# Shaping a minibinder against phosphoglycerate mutase

The target is a cyanobacterial 2,3-diphosphoglycerate-dependent phosphoglycerate mutase. The site lies mostly toward the C-terminal end of the chain, on a strand and the loops near it.

Target sequence: MTYLKLLLLRHAQSAGNAATRMEGQSSTALTPLGQQQAQRLSQVLYQQQAPPACFYTSPLLRAVQTLEALAQPWRSAGHDCPVYQQAQLQELHAGIFQGLTWAEAMDRHPDLCQRLMASLDWLPVPQAETLSAAHTRAAKWVRQILQTHQPGETVWAISHGGILQQIIAVLLGCDLTWKLTIPNTALFEFWLAEPGRTLTDSENRFNPEAQIIRRFNDCSHLQPLARHNLI

The starting design, a helical minibinder of 75 residues: SEEKRVFDEIDQLNKQAKELAKVNPVSGQNLKDVYAEMTKYFYQKFGQEKKAEEHYEKVKDKVPKKVQKKIEKLL

Structure prediction before any mutation:
Amino acid sequence: MTYLKLLLLRHAQSAGNAATRMEGQSSTALTPLGQQQAQRLSQVLYQQQAPPACFYTSPLLRAVQTLEALAQPWRSAGHDCPVYQQAQLQELHAGIFQGLTWAEAMDRHPDLCQRLMASLDWLPVPQAETLSAAHTRAAKWVRQILQTHQPGETVWAISHGGILQQIIAVLLGCDLTWKLTIPNTALFEFWLAEPGRTLTDSENRFNPEAQIIRRFNDCSHLQPLARHNLI
Amino acid sequence: SEEKRVFDEIDQLNKQAKELAKVNPVSGQNLKDVYAEMTKYFYQKFGQEKKAEEHYEKVKDKVPKKVQKKIEKLL
Repeated sequence: MTYLKLLLLRHAQSAGNAATRMEGQSSTALTPLGQQQAQRLSQVLYQQQAPPACFYTSPLLRAVQTLEALAQPWRSAGHDCPVYQQAQLQELHAGIFQGLTWAEAMDRHPDLCQRLMASLDWLPVPQAETLSAAHTRAAKWVRQILQTHQPGETVWAISHGGILQQIIAVLLGCDLTWKLTIPNTALFEFWLAEPGRTLTDSENRFNPEAQIIRRFNDCSHLQPLARHNLI
Repeated sequence: SEEKRVFDEIDQLNKQAKELAKVNPVSGQNLKDVYAEMTKYFYQKFGQEKKAEEHYEKVKDKVPKKVQKKIEKLL
């Protein structure tokens, strides 16, 4: 059976991540560690995968720089892997928290931050993107991918933790993935046998015969190989 | 109801995690961890209601033992 293979990736560590900043739709560059993470992911995927049909990426700097590391071996091997920057893959806008650390947010907005820490549910942050709006653009993006691509193609998308939670919610048919922690360079791999059929199956979007999860929140590319277990 | 919807979503994730674990144990465990956090969320949100213990008894055997210990502390 032939599948459309969708690889979903969180960007590598940014300076904002290292400084514990809520970047949202602002962006810092990758750290040296982030560059190493992206290089490790690139080496592993180049060894495992056929050339992708294309790359999709958030236009934010941290995602674009991660993509550049991933695309380089394919370009060096002579493959034409087109890149599409898509605003729908941006992180959620963080509103009044954009660019702040949690400590700075606590200092400026103590009552709001106390309510956020005490709540089991998502609370609105002023000027921030709502979960509903994020879910809507995630669903639109997934529909576009499933309508544009065919079984036999592999597509890679570099995005962010918050929006990836919503994309995964759409693919799984489950609204509660917003509590999912997605580490830098974490990989999700979905195989879709009939992408057009998935769009029309509103109550059973994840059919085990039509959709297969191959990797979920996988960071094994960052782990040392167990080459010395033969001693 | 919201309780039923959340319960059905948790059950669906458990089925998907079982299938994934057959072919990718690390990824299967990661998806089981999502199921565990959602189950914990369910009982944090609804667990002080009289029906929460009844609901837990219906799903207890579908939940990993270490997650069972965490939920039972909430009940």

All structures and effects on binding here are computed predictions, not measurements. Each step mutates the best binder so far, called the reference.

## The strand and the neighboring loop

The first step changes binder Leu31 to Arg, in helix 2, where the leucine rests against target Phe216. With Arg31 in place, the binder is predicted to fall far short of the reference. No reliable pose emerges, plausibly because burying a charge beside an aromatic ring costs too much lost hydration.

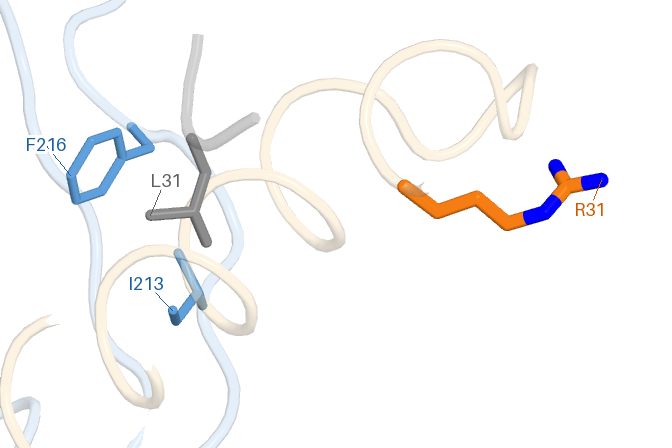
Leu31 to Arg, overlaid on the earlier pose near target Ile213 and Phe216, with the old side chain gray, the new one orange and target residues blue. Only one of the repeated predictions is pictured each time, with dashes for its possible hydrogen bonds; a bond that most other predictions lack is treated as absent in the text.

Next come Glu9 to Tyr and Leu13 to Phe in helix 1, with Gln44 to Val in helix 2. Glu9 lies against target Cys174, near the like charge of Asp175, while Leu13 and Gln44 graze target Leu172 and Leu120, respectively. Modeled together, these mutations appear to impair binding. The pose is uncertain, and no single mutation can be blamed.

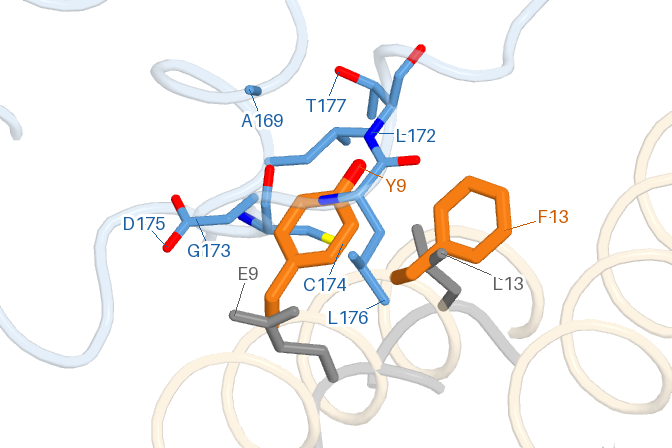
Glu9 to Tyr and Leu13 to Phe, overlaid on the earlier pose near target Leu172, Cys174 and Asp175.

Val34 to Phe alters another helix 2 residue that touches target Phe216. Versus the reference, this variant is predicted to be the stronger binder, and it becomes the new reference. The pose shifts, and the ring keeps Phe216 while reaching target Cys174, Leu176, Thr177 and Leu180. It probably fills a largely nonpolar space between strand and loop that valine cannot span.

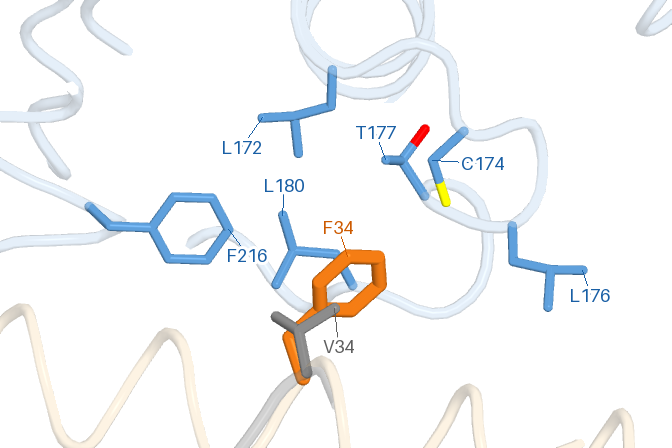
Val34 to Phe, among target Cys174, Leu176, Thr177, Leu180 and Phe216.

The following step combines Glu9 to Arg, Asn30 to Gln and Leu31 to Tyr. Glu9 now only brushes target Gly173 and Phe206, Asn30 hydrogen-bonds to the backbone of target Phe216 and Asn217, and Leu31 leans on Phe216. For this trio, the prediction is looser binding. Gln30 stays in contact but loses the hydrogen bonds, Tyr31 adds target Ile213, and Phe34 slips off target Leu176. Glutamine may be too long to place its amide correctly, though its effect is not isolated.

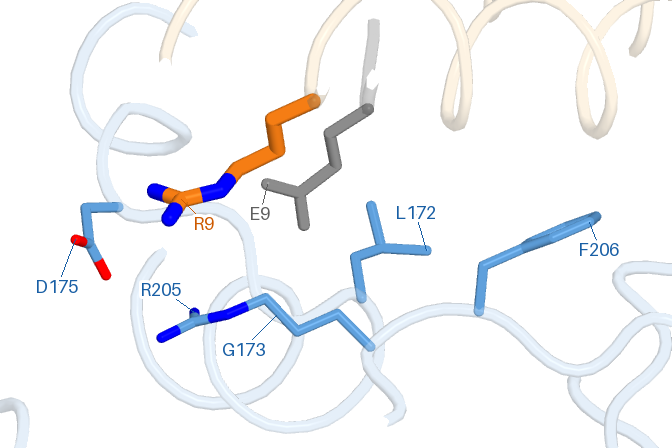
Glu9 to Arg, near target Gly173, Asp175 and Phe206.

## Along the loop around target Leu176

Met38 to Asn replaces a helix 2 side chain lying against target Cys174 and Leu176. With Asn38 in place, the binder is expected to underperform the reference. Only the Leu176 contact survives, suggesting that in this pose the short amide gives up nonpolar contact without finding a polar partner.

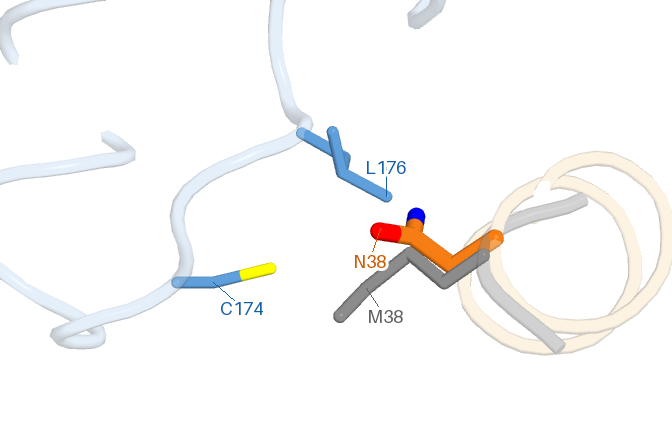
Met38 to Asn, beside target Cys174 and Leu176.

Phe34 to Tyr adds a hydroxyl to the ring seated between the target loop and Phe216. In the model, this mutation weakens binding. Tyr34 hydrogen-bonds to the backbone of target Leu176 and Thr177, but the pose moves: binder Met38 loses target Cys174, and binder Tyr41 loses Leu176. The new bonds apparently do not repay the cost of burying a hydroxyl and disturbing nearby packing.

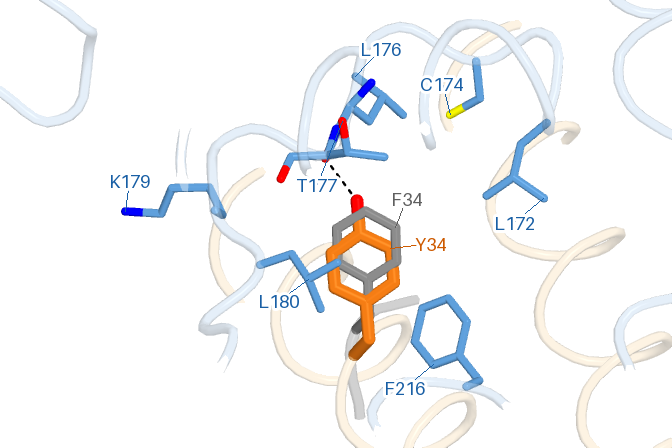
Phe34 to Tyr, among target Leu176, Thr177, Leu180 and Phe216.

Glu9 to Arg is now made alone, reversing a charge that skims target Gly173 and Phe206. Versus the reference, the variant is predicted to bind about equally well, and it is not kept. Arg9 settles against both residues and hydrogen-bonds to the Gly173 backbone, while binder Gln16 loses Phe206, so gain and loss may cancel. This also hints that the earlier trio containing Arg9 suffered from position 30 or 31.

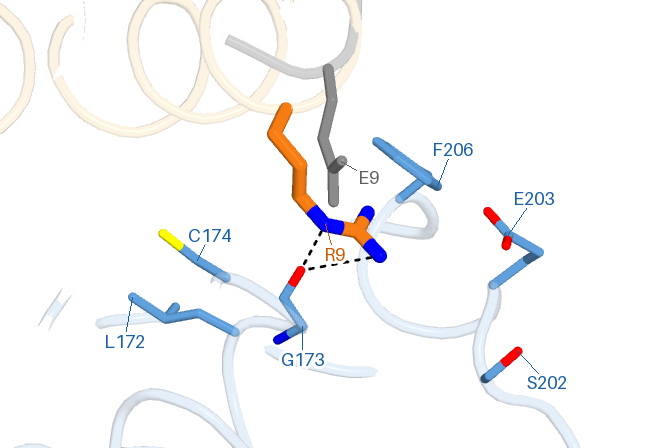
Glu9 to Arg, near target Leu172, Gly173 and Phe206.

Lys40 to Val changes a helix 2 residue with no persistent target contact. Predicted binding is much like that of the reference, which stays. Val40 also makes no lasting contact, and a shift in pose trades contacts elsewhere, apparently evenly.

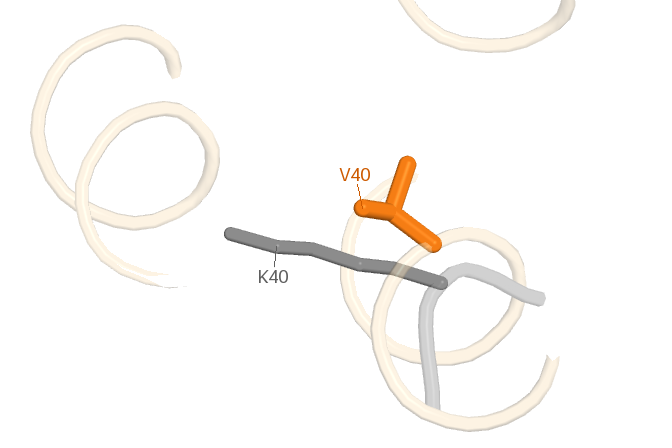
Lys40 to Val, with no target residue near enough to show.

## Around target Phe216

One step joins Ser27 to Met, Met38 to Trp and Lys70 to His. Ser27, in helix 2, sits against target Arg215 and Phe216 and hydrogen-bonds to the Phe216 backbone. Met38 touches target Cys174 and Leu176, while Lys70, in helix 4, has no regular partner. With these mutations in place, the binder is predicted to do far worse than the reference. No dependable pose results. Crowding at position 27 or 38 is plausible, but the effects cannot be separated.

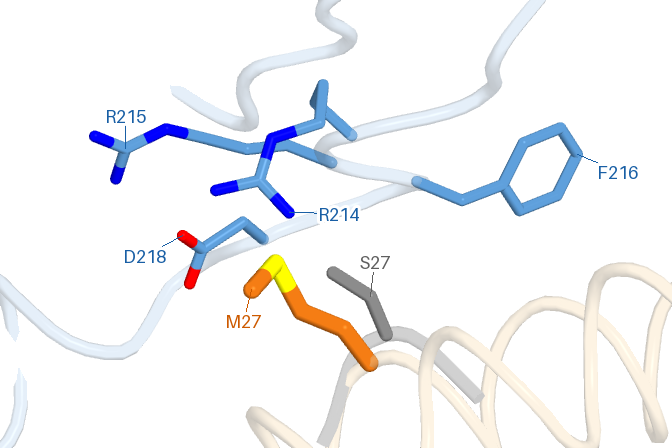
Ser27 to Met, beside target Arg214, Arg215 and Phe216.

Ser27 to Val changes that same backbone-bonded serine alone. Modeled this way, binding appears severely impaired, again without a trustworthy pose. Valine is branched and has no hydroxyl, so the likely lesson is that this close approach to the strand needs a small, polar side chain.

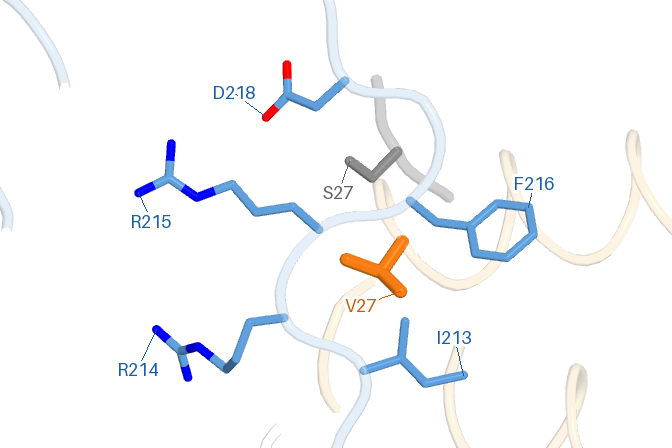
Ser27 to Val, beside target Arg215, Phe216 and Asp218.

Leu31 to Phe comes with Val63 to Phe, in a binder loop, and Val67 to Leu, in helix 4. Of the old residues, only Leu31 steadily touches the target, at Phe216. Versus the reference, this variant is expected to be a comparable binder, and it is not carried forward. Phe31 adds target Leu172, binder Phe34 and Met38 lose target Cys174, and positions 63 and 67 stay out of contact. Position 31 seems to tolerate a larger hydrophobic group.

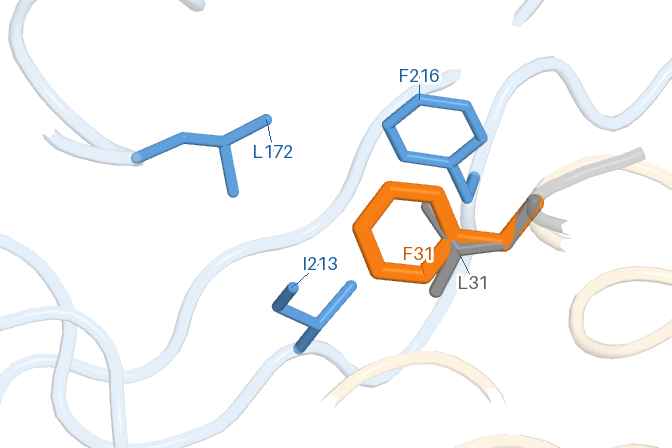
Leu31 to Phe, near target Leu172, Ile213 and Phe216.

Another combination is Gln12 to Glu, Leu31 to Met and Met38 to Asn. On the target, Gln12 of helix 1 meets Phe206, Leu31 meets Phe216, and Met38 meets Cys174 and Leu176. For this set, the computed result is looser binding. Glu12 only grazes target Arg205 and Phe206, Met31 adds target Ile213, and Asn38 loses Cys174. Asn38 alone is already unfavorable in this background, so the other two need not be harmful.

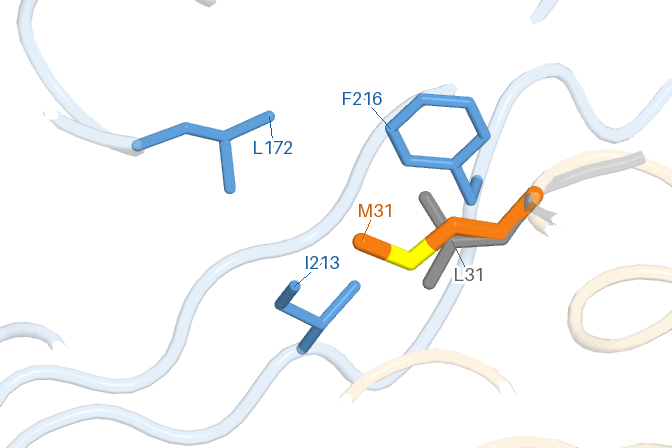
Leu31 to Met, near target Leu172, Ile213 and Phe216.

Leu31 to Glu puts an acid where leucine covers target Phe216. With Glu31 in place, the binder is predicted to trail the reference badly, and its placement is unresolved. Arginine behaves similarly, which suggests that this nonpolar patch rejects charge of either sign.

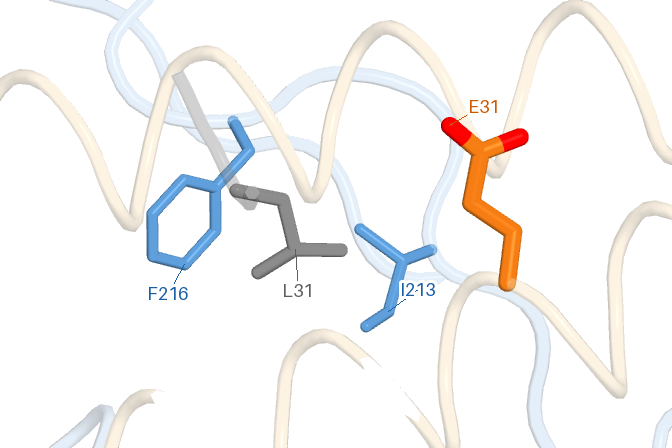
Leu31 to Glu, overlaid on the earlier pose near target Ile213 and Phe216.

## Across binder helices 1 and 2

Glu9 to Arg, Tyr35 to Leu and Met38 to Asn are made together. Glu9 lightly touches target Gly173 and Phe206, Tyr35 in helix 2 has no stable target contact, and Met38 rests on target Cys174 and Leu176. Modeled as a group, they appear to enhance binding greatly, and the variant becomes the reference.

In the shifted pose, Arg9 hydrogen-bonds to the backbone of target Leu172, and Leu35 just reaches target Trp178. Asn38 lies against Trp178 and bonds to the backbone of target Lys179. Elsewhere, binder Glu2 gains target Leu176, binder Ile10 gains Trp178, and binder Gln16 bonds to the backbone of target Ile213.

Alone, Arg9 is neutral and Asn38 unfavorable, so context evidently matters. Perhaps shrinking Tyr35 permits a fit around Trp178 in which the asparagine finds a partner, but Leu35 is never tested by itself.

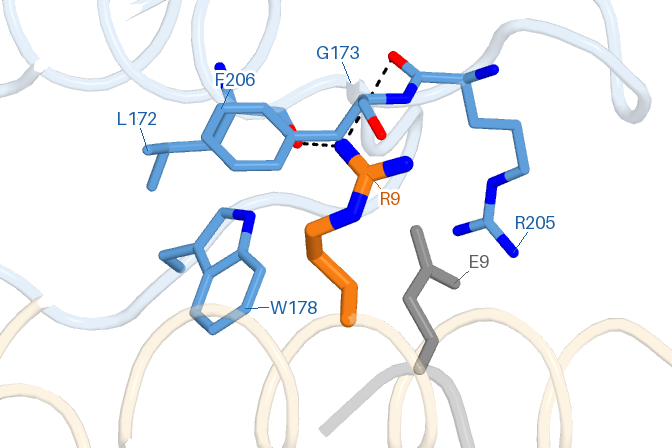
Glu9 to Arg, near target Leu172, Gly173 and Trp178.

Leu20 to Trp, in helix 1, is combined with Phe34 to Leu and Glu37 to Tyr. Leu20 contacts target Ile213 and Arg214, Phe34 now sits among target Leu172, Trp178, Leu180 and Phe216, and Glu37 skims target Lys179. Here the prediction is much looser binding. Trp20 adds target Ile212 and bonds to the Ile213 backbone, while Tyr37 rests on Lys179. However, Leu34 loses Leu172 and Trp178, binder Gln16 loses its backbone bond, and binder Glu2 and Val6 leave target Leu176. An underfilled space at position 34 would fit the valine comparison, though any of the three mutations may contribute.

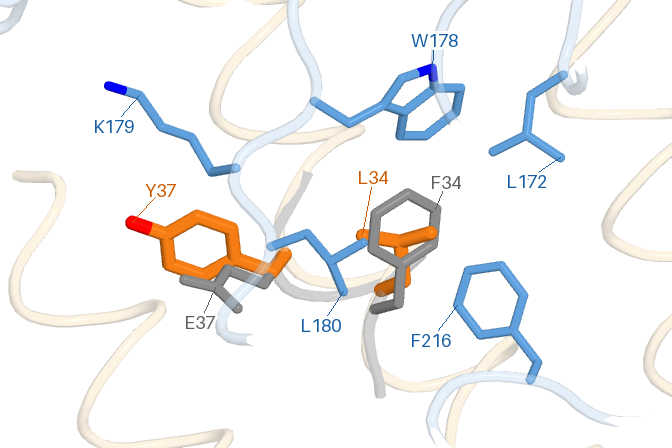
Phe34 to Leu and Glu37 to Tyr, near target Trp178, Lys179, Leu180 and Phe216.

## The interface as a whole

The best design overall carries Glu9 to Arg, Val34 to Phe, Tyr35 to Leu and Met38 to Asn. It is predicted to bind far better than the start, with a confidently modeled interface.

Its sequence: SEEKRVFDRIDQLNKQAKELAKVNPVSGQNLKDFLAENTKYFYQKFGQEKKAEEHYEKVKDKVPKKVQKKIEKLL

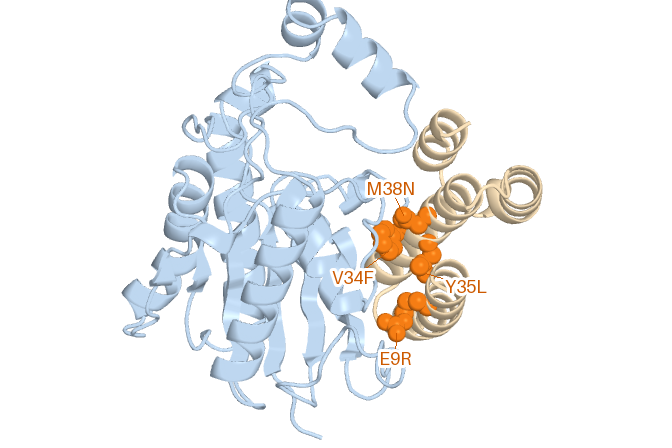
The final complex, with the target pale blue, the binder pale orange and side chains that differ from the start as orange spheres.

The predictions favor a hydrophobic center around target Phe216, with phenylalanine at binder position 34 and a nonpolar residue such as leucine at 31. Beside it, they favor small polar residues, binder Ser27 and Asn30, bonded to the backbone of the target strand. Binder Gln16 and Asn24 extend that bonding, and binder Tyr41 and Lys45 hold target Asp121, although no step tests these four. Along the target loop, binder Arg9, Leu35 and Asn38 are favored as a set.

The predictions argue against charge at position 31, valine and possibly other bulky residues at 27, and a smaller side chain or an added hydroxyl at 34. They also disfavor Asn38 without its companion mutations, and new contacts that come at the expense of the packing around them.